# Substitutions in a nanobody against a peptidylprolyl isomerase

The target, a eukaryotic peptidylprolyl isomerase: MPIDIGISEADLEKRGYILHTTKPGAAGGVKPTEGKKIVMSYKGMLVDGTVFDQSERFETLIGVGAVIGGWDKGVMEMTVGQEGRLVCHHTHAYGADGDPTPPAIPPFATLVFDVKLLNIL

The starting nanobody, numbered sequentially rather than by an antibody scheme: EVQLLESGGGLVQPGGSLRLSCAASGRTSSIKLMGWFRQAPGKGREFVATIKWSSGITYYGDSVKGRFTISRDNSKNTAYLQMNSLRAEDTAVYYCAALVYLDDTPTLSETEEYWGQGTQVTVSS

Predicted starting complex, target first:
Amino acid sequence: MPIDIGISEADLEKRGYILHTTKPGAAGGVKPTEGKKIVMSYKGMLVDGTVFDQSERFETLIGVGAVIGGWDKGVMEMTVGQEGRLVCHHTHAYGADGDPTPPAIPPFATLVFDVKLLNIL
Amino acid sequence: EVQLLESGGGLVQPGGSLRLSCAASGRTSSIKLMGWFRQAPGKGREFVATIKWSSGITYYGDSVKGRFTISRDNSKNTAYLQMNSLRAEDTAVYYCAALVYLDDTPTLSETEEYWGQGTQVTVSS
């Protein structure tokens, strides 16, 4: 069963990514800024539902190219405690080449992430 | 583990130029990206620039776009920051950073952060 990404592929291509909030963060919450270290949990999936990566606790610098483009832009829109479904067009992910490393990400893959911003360090 | 050796800092007049270098040694086989952050007295650490190691794609903080250029030499495991049109507000300790994959997966695998000891850049007349 394909995942409903909540946006047409044409519109996703124009945006590069979209973040669908599934649980709001705390009122008045803080957003990460470029270069901040953040803590995330996530589940990364292909549109067909195949999970290619997941973590209960993942630390990264954000907005600096350390992660795929859809994360760099989309996660900086989140506040601490927020949960969402982040959909990344392949131009904001692994592009035409994909990633052959198992579990493989095929060429031109739209990626779907269920994400939670746990903390800004 | 990974060690970062920074060089190239110093005192320069406004409008001048400096070039910073950061050489990585040790377990350098899976460097994901390298870059610079800076910290002025009494301020938090600010993002300056990064470069993705394999692709060469660069990212810049807003305050340095158009003035600073980051580059790399993969054969020497060295990143360079060319700083032009320097201003007093560029005065800071510049820290080299490297993110290194814990394993060879190219996805959202965990990385380790390595930081240099910092090099002082002072821009004053």

All structures and binding effects described here are computed, not measured.

## L33T

Would you estimate that L33T strengthens, weakens or preserves binding? It weakens it greatly, by this prediction. In the starting design, CDR1 residue Leu33 rests against the target's Gly65. With threonine, the binder has no reliable placement, perhaps because the shorter, more polar side chain covers that stretch of backbone poorly.

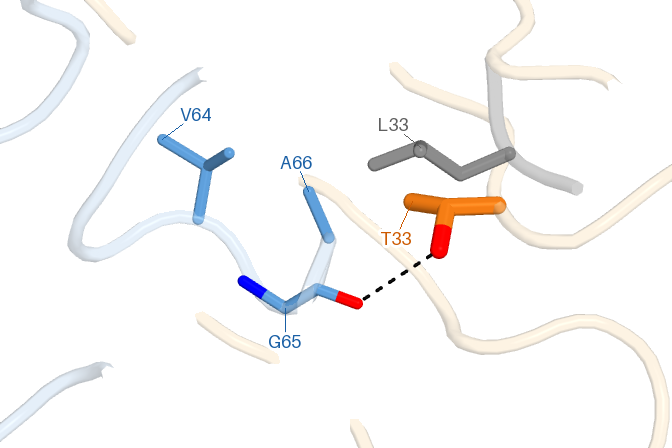
L33T near target Val64, Gly65 and Ala66, with the old side chain gray, the new one orange and target residues blue. In every panel, a dashed line is a polar contact in that particular model; only those that persist from model to model count as bonds in the text.

## Y59R

Does predicted binding survive Y59R intact? Yes, about unchanged. Tyr59 in CDR2 lies against target Val64 and Gly65. Arginine keeps the Val64 contact, hydrogen-bonds to the target's Gly63 backbone and forms a salt bridge with its Asp72. Binder Asp62 also escapes the like charge of target Glu34. These gains may only offset the lost ring, and the starting design remains the current lead.

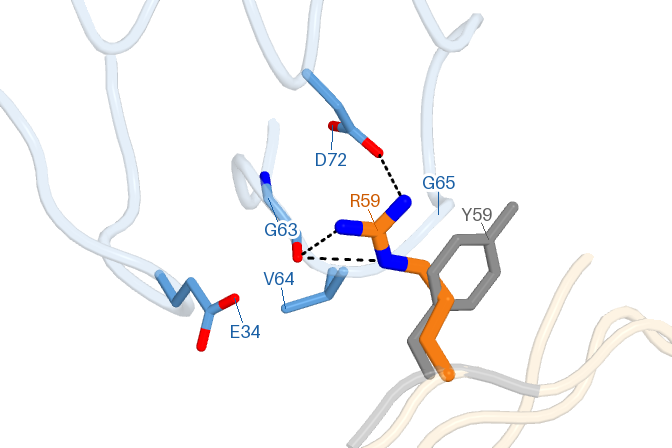
Y59R with target Glu34, Gly63, Val64, Gly65 and Asp72.

## E113Q

Is E113Q harmful or helpful? Harmful, the prediction suggests. Glu113 in CDR3 touches target Leu61 and makes a salt bridge with target Lys37. Glutamine has nearly the same shape but no charge, and the resulting complex is uncertain, which points to the charge pairing as the useful feature.

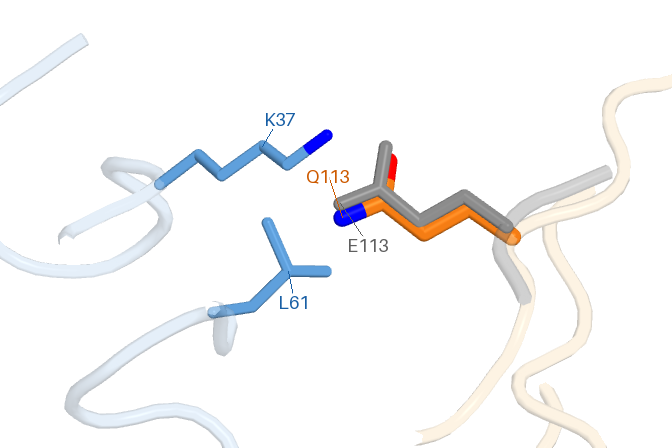
E113Q beside target Lys37 and Leu61.

## E113Y

What is your best estimate for E113Y: stronger, weaker or preserved binding? Weaker, as computed. No dependable structure emerges to show where the ring sits. Like glutamine, tyrosine cannot supply the negative charge that binder Glu113 offers target Lys37, and extra bulk seems no replacement.

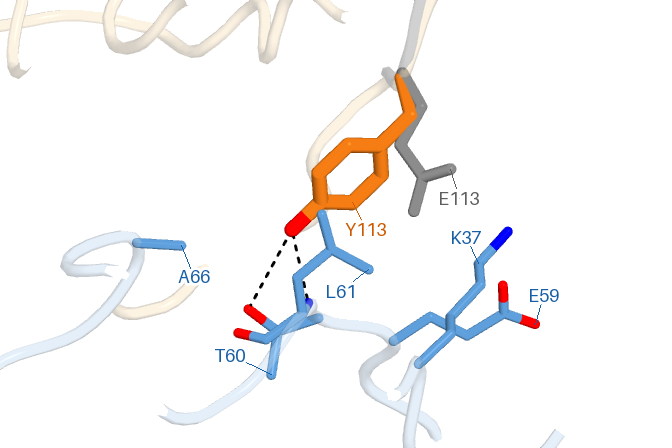
E113Y with target Lys37, Glu59, Thr60, Leu61 and Ala66.

## L33Y

Does binding come through L33Y intact? No, it is predicted to weaken sharply. Leucine's contact with target Gly65 gives way to a complex that cannot be modelled with confidence. Since a smaller and a larger hydroxyl-bearing residue both fare badly, this CDR1 site probably suits a medium-sized, nonpolar side chain.

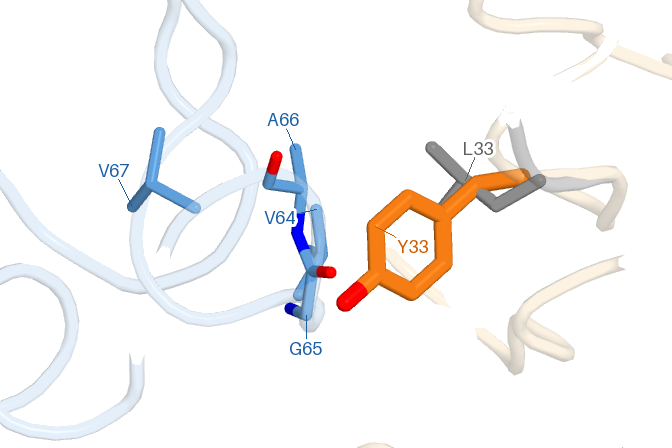
L33Y laid onto the earlier design's pose, with target Val64, Gly65, Ala66 and Val67.

## P106A

Does P106A hurt or help? Neither, according to the prediction. Pro106 in CDR3 leans on target Thr101, which alanine only grazes. Apparently neither that contact nor proline's rigid ring contributes much. The substitution is not kept.

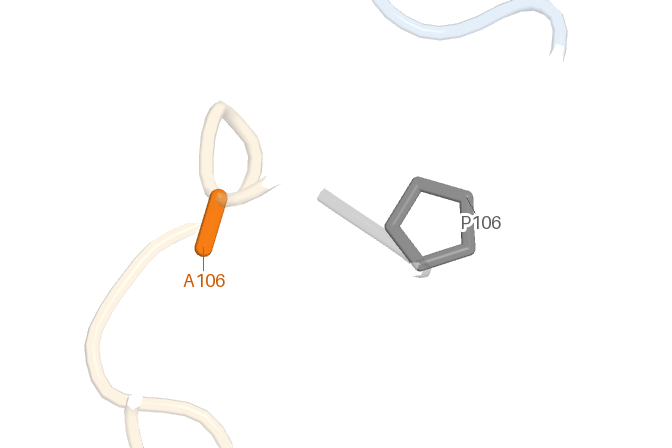
P106A with the old binder laid onto the new pose and no target residue near enough to draw.

## L108V

Would you expect L108V to strengthen, weaken or preserve binding? It preserves it, by this computed estimate. Leu108 in CDR3 nestles among target Tyr42, Val67 and Trp71. Valine keeps both aromatic neighbors and trades Val67 for the target's Asp53 and Phe58. This largely hydrophobic pocket seems to accept either branched side chain, and the current lead retains leucine.

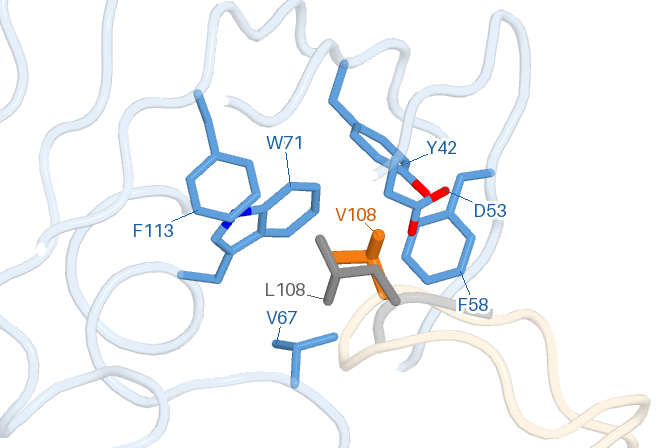
L108V among target Tyr42, Asp53, Phe58, Val67, Trp71 and Phe113.

## T50I

Does binding survive T50I intact? No, the modelled loss is large. Thr50 in CDR2 hydrogen-bonds to the backbone of target Val64. Isoleucine is similarly branched but larger and has no hydroxyl, and the design finds no convincing position on the target. The missing hydrogen bond is a likely cause, though crowding could contribute.

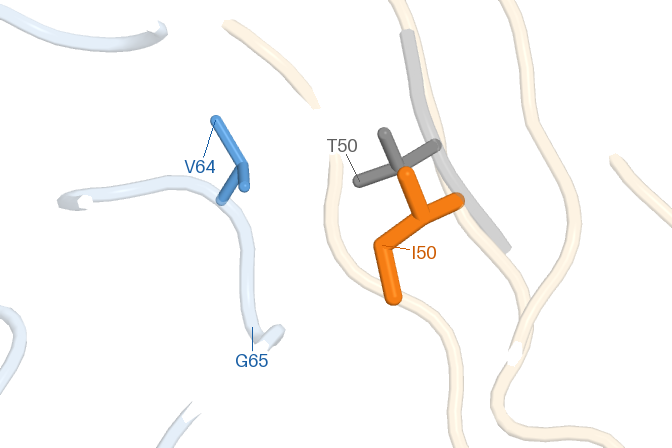
T50I beside target Val64 and Gly65.

## E110S

Is E110S harmful or helpful? Neither, as modelled. Glu110 in CDR3 lies against target Phe58 without forming a salt bridge, and the shorter serine hardly reaches that ring. Both the contact and the charge appear dispensable, but with nothing gained, glutamate stays.

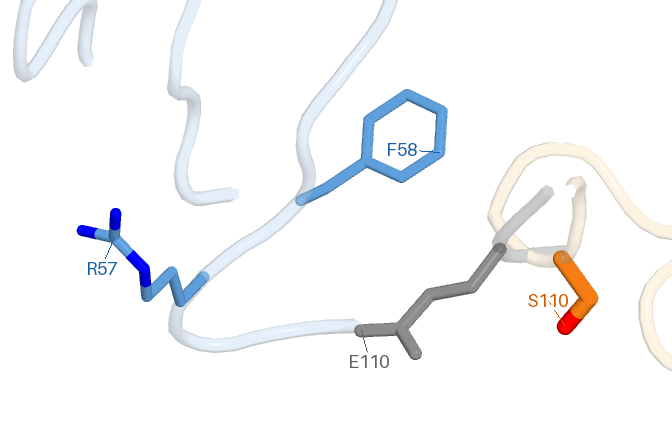
E110S near target Arg57 and Phe58.

## Y59D

By your estimate, does Y59D strengthen, weaken or preserve binding? It is predicted to weaken it severely. Where tyrosine covers target Val64 and Gly65, aspartate leaves the binder's placement unresolved. It lacks the reach that tyrosine and arginine share, and its charge may be repelled by target Asp72, with which arginine pairs.

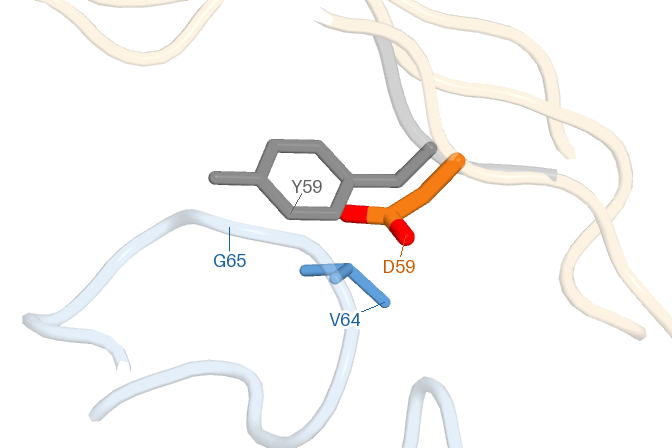
Y59D next to target Val64 and Gly65.

## P106R

Does predicted binding survive P106R intact? Yes, and it improves greatly. Proline simply touches target Thr101. Arginine keeps that contact, hydrogen-bonds to the backbone of target Thr101 and Pro103, and forms a salt bridge with target Asp99.

A long side chain with a positive tip rich in hydrogen-bond donors suits a loop that offers an acid and backbone carbonyls. Because alanine here changes little, the gain probably comes from what arginine adds rather than from removing proline. This design becomes the current lead.

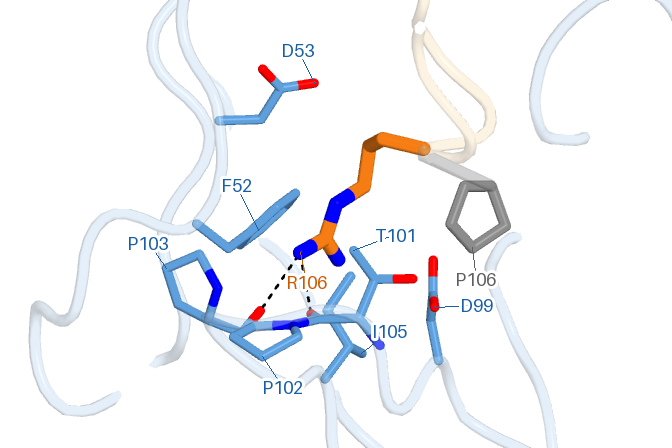
P106R with target Phe52, Asp53, Asp99, Thr101, Pro102, Pro103 and Ile105.

## Y59S

Added to the current lead, is Y59S harmful or helpful? Harmful, by this prediction. Serine only brushes target Val64 and Gly65, which tyrosine covers, and binder Lys32 loses its packing against target Ala66. Taken with the arginine and aspartate designs, this suggests that position 59 needs enough length to lie against the target loop.

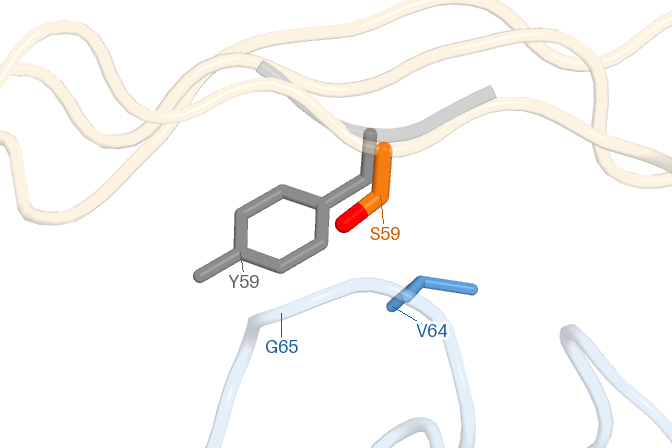
Y59S beside target Val64 and Gly65.

## L108D

Would you estimate stronger, weaker or preserved binding with L108D? Weaker, as computed. In the current lead, Leu108 contacts target Tyr42, Val67, Trp71 and Phe113. Aspartate gives these up for a glancing touch on target Phe58. Unlike valine, a charged group is costly to take out of water, which probably makes it a poor match for this pocket.

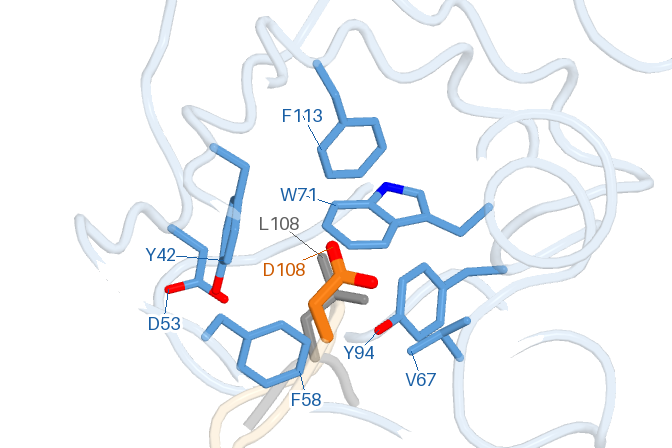
L108D among target Tyr42, Phe58, Val67, Trp71 and Phe113.

## K52R

Does binding come through K52R intact? Yes, and it is predicted to improve. Lys52 in CDR2 sits against target Gly65, whereas arginine, also positive, scarcely meets it. Elsewhere, binder Arg106 gains a contact with target Ile105. The local contacts do not explain the improvement, though a small shift in the binder's seating might. This design, carrying P106R and K52R, becomes the current lead.

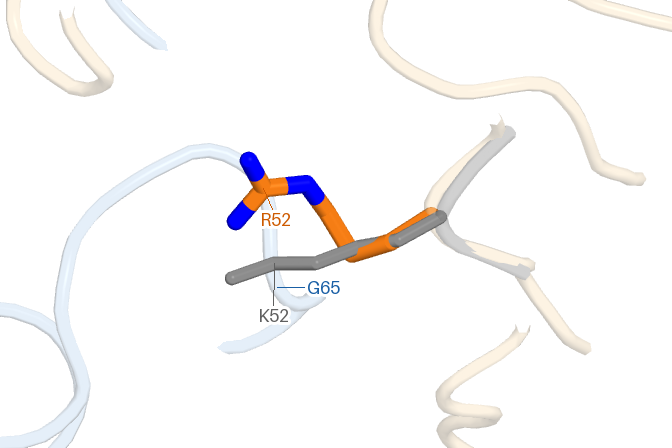
K52R near target Gly65.

## E110G

Does E110G hurt or help? It hurts, the prediction suggests. Glycine all but loses glutamate's contact with target Phe58, although binder Leu99 gains one with target Ala66. Serine gives up the same contact without penalty in the starting design, so the cause may instead be glycine's flexibility loosening CDR3, or the different background.

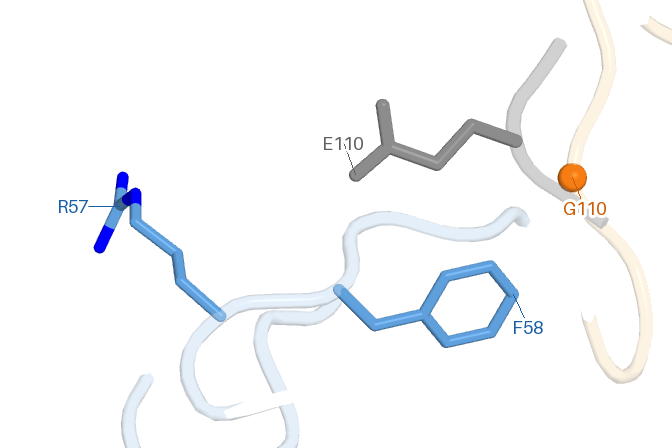
E110G beside target Arg57 and Phe58.

## S109G

What is your estimate for S109G: does it strengthen, weaken or preserve binding? It preserves it, as modelled. Serine and glycine at this CDR3 position both make only marginal contact with target Phe58. Binder Arg106 gains packing against target Asp99, without evident benefit. Glycine seems better tolerated here than at position 110, but is not carried forward.

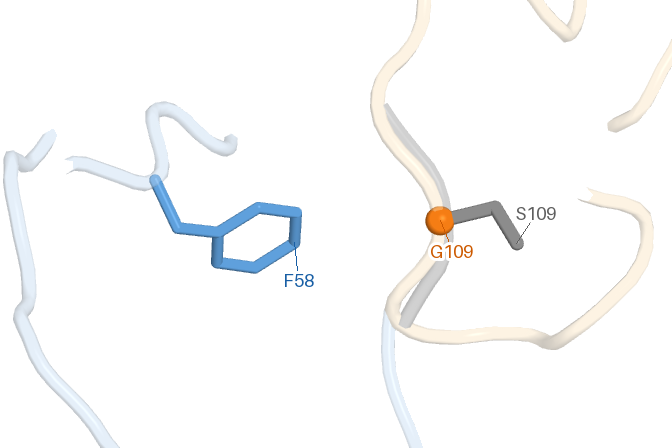
S109G near target Phe58.

## What the target wants from a binder

The best design overall combines P106R and K52R. It is predicted to bind far better than the starting nanobody, with moderate confidence in the modelled interface.

Its sequence: EVQLLESGGGLVQPGGSLRLSCAASGRTSSIKLMGWFRQAPGKGREFVATIRWSSGITYYGDSVKGRFTISRDNSKNTAYLQMNSLRAEDTAVYYCAALVYLDDTRTLSETEEYWGQGTQVTVSS

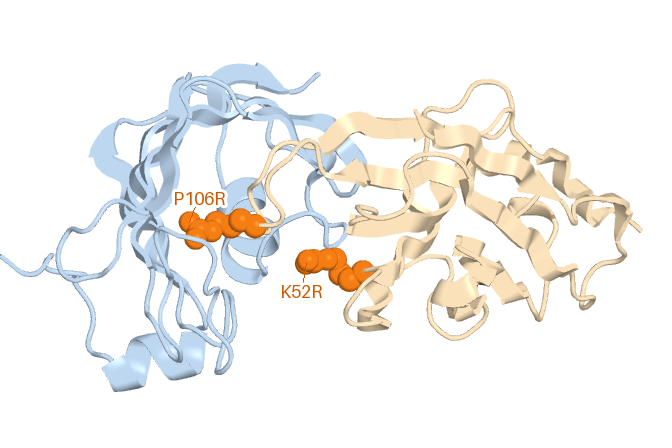
The whole final complex, with the target pale blue, the binder pale orange and the K52R and P106R side chains as orange spheres.

In CDR3, the predictions favor arginine at 106 to engage target Asp99 and the nearby backbone, leucine or valine at 108 for the pocket around target Tyr42 and Trp71, and glutamate at 113 opposite target Lys37.

Along the target's loop from Val64 to Ala66, they favor a binder with leucine at 33, a hydrogen-bonding threonine at 50 and a long side chain, tyrosine or arginine, at 59. Arginine is preferred to lysine at 52, for unclear reasons. Binder Lys32, Phe37, Phe47, Leu99 and Thr107 also line the interface, but no substitution tests them.

The predictions disfavor threonine or tyrosine at 33, isoleucine at 50, short polar or acidic residues at 59, aspartate at 108, glycine at 110 and loss of the negative charge at 113.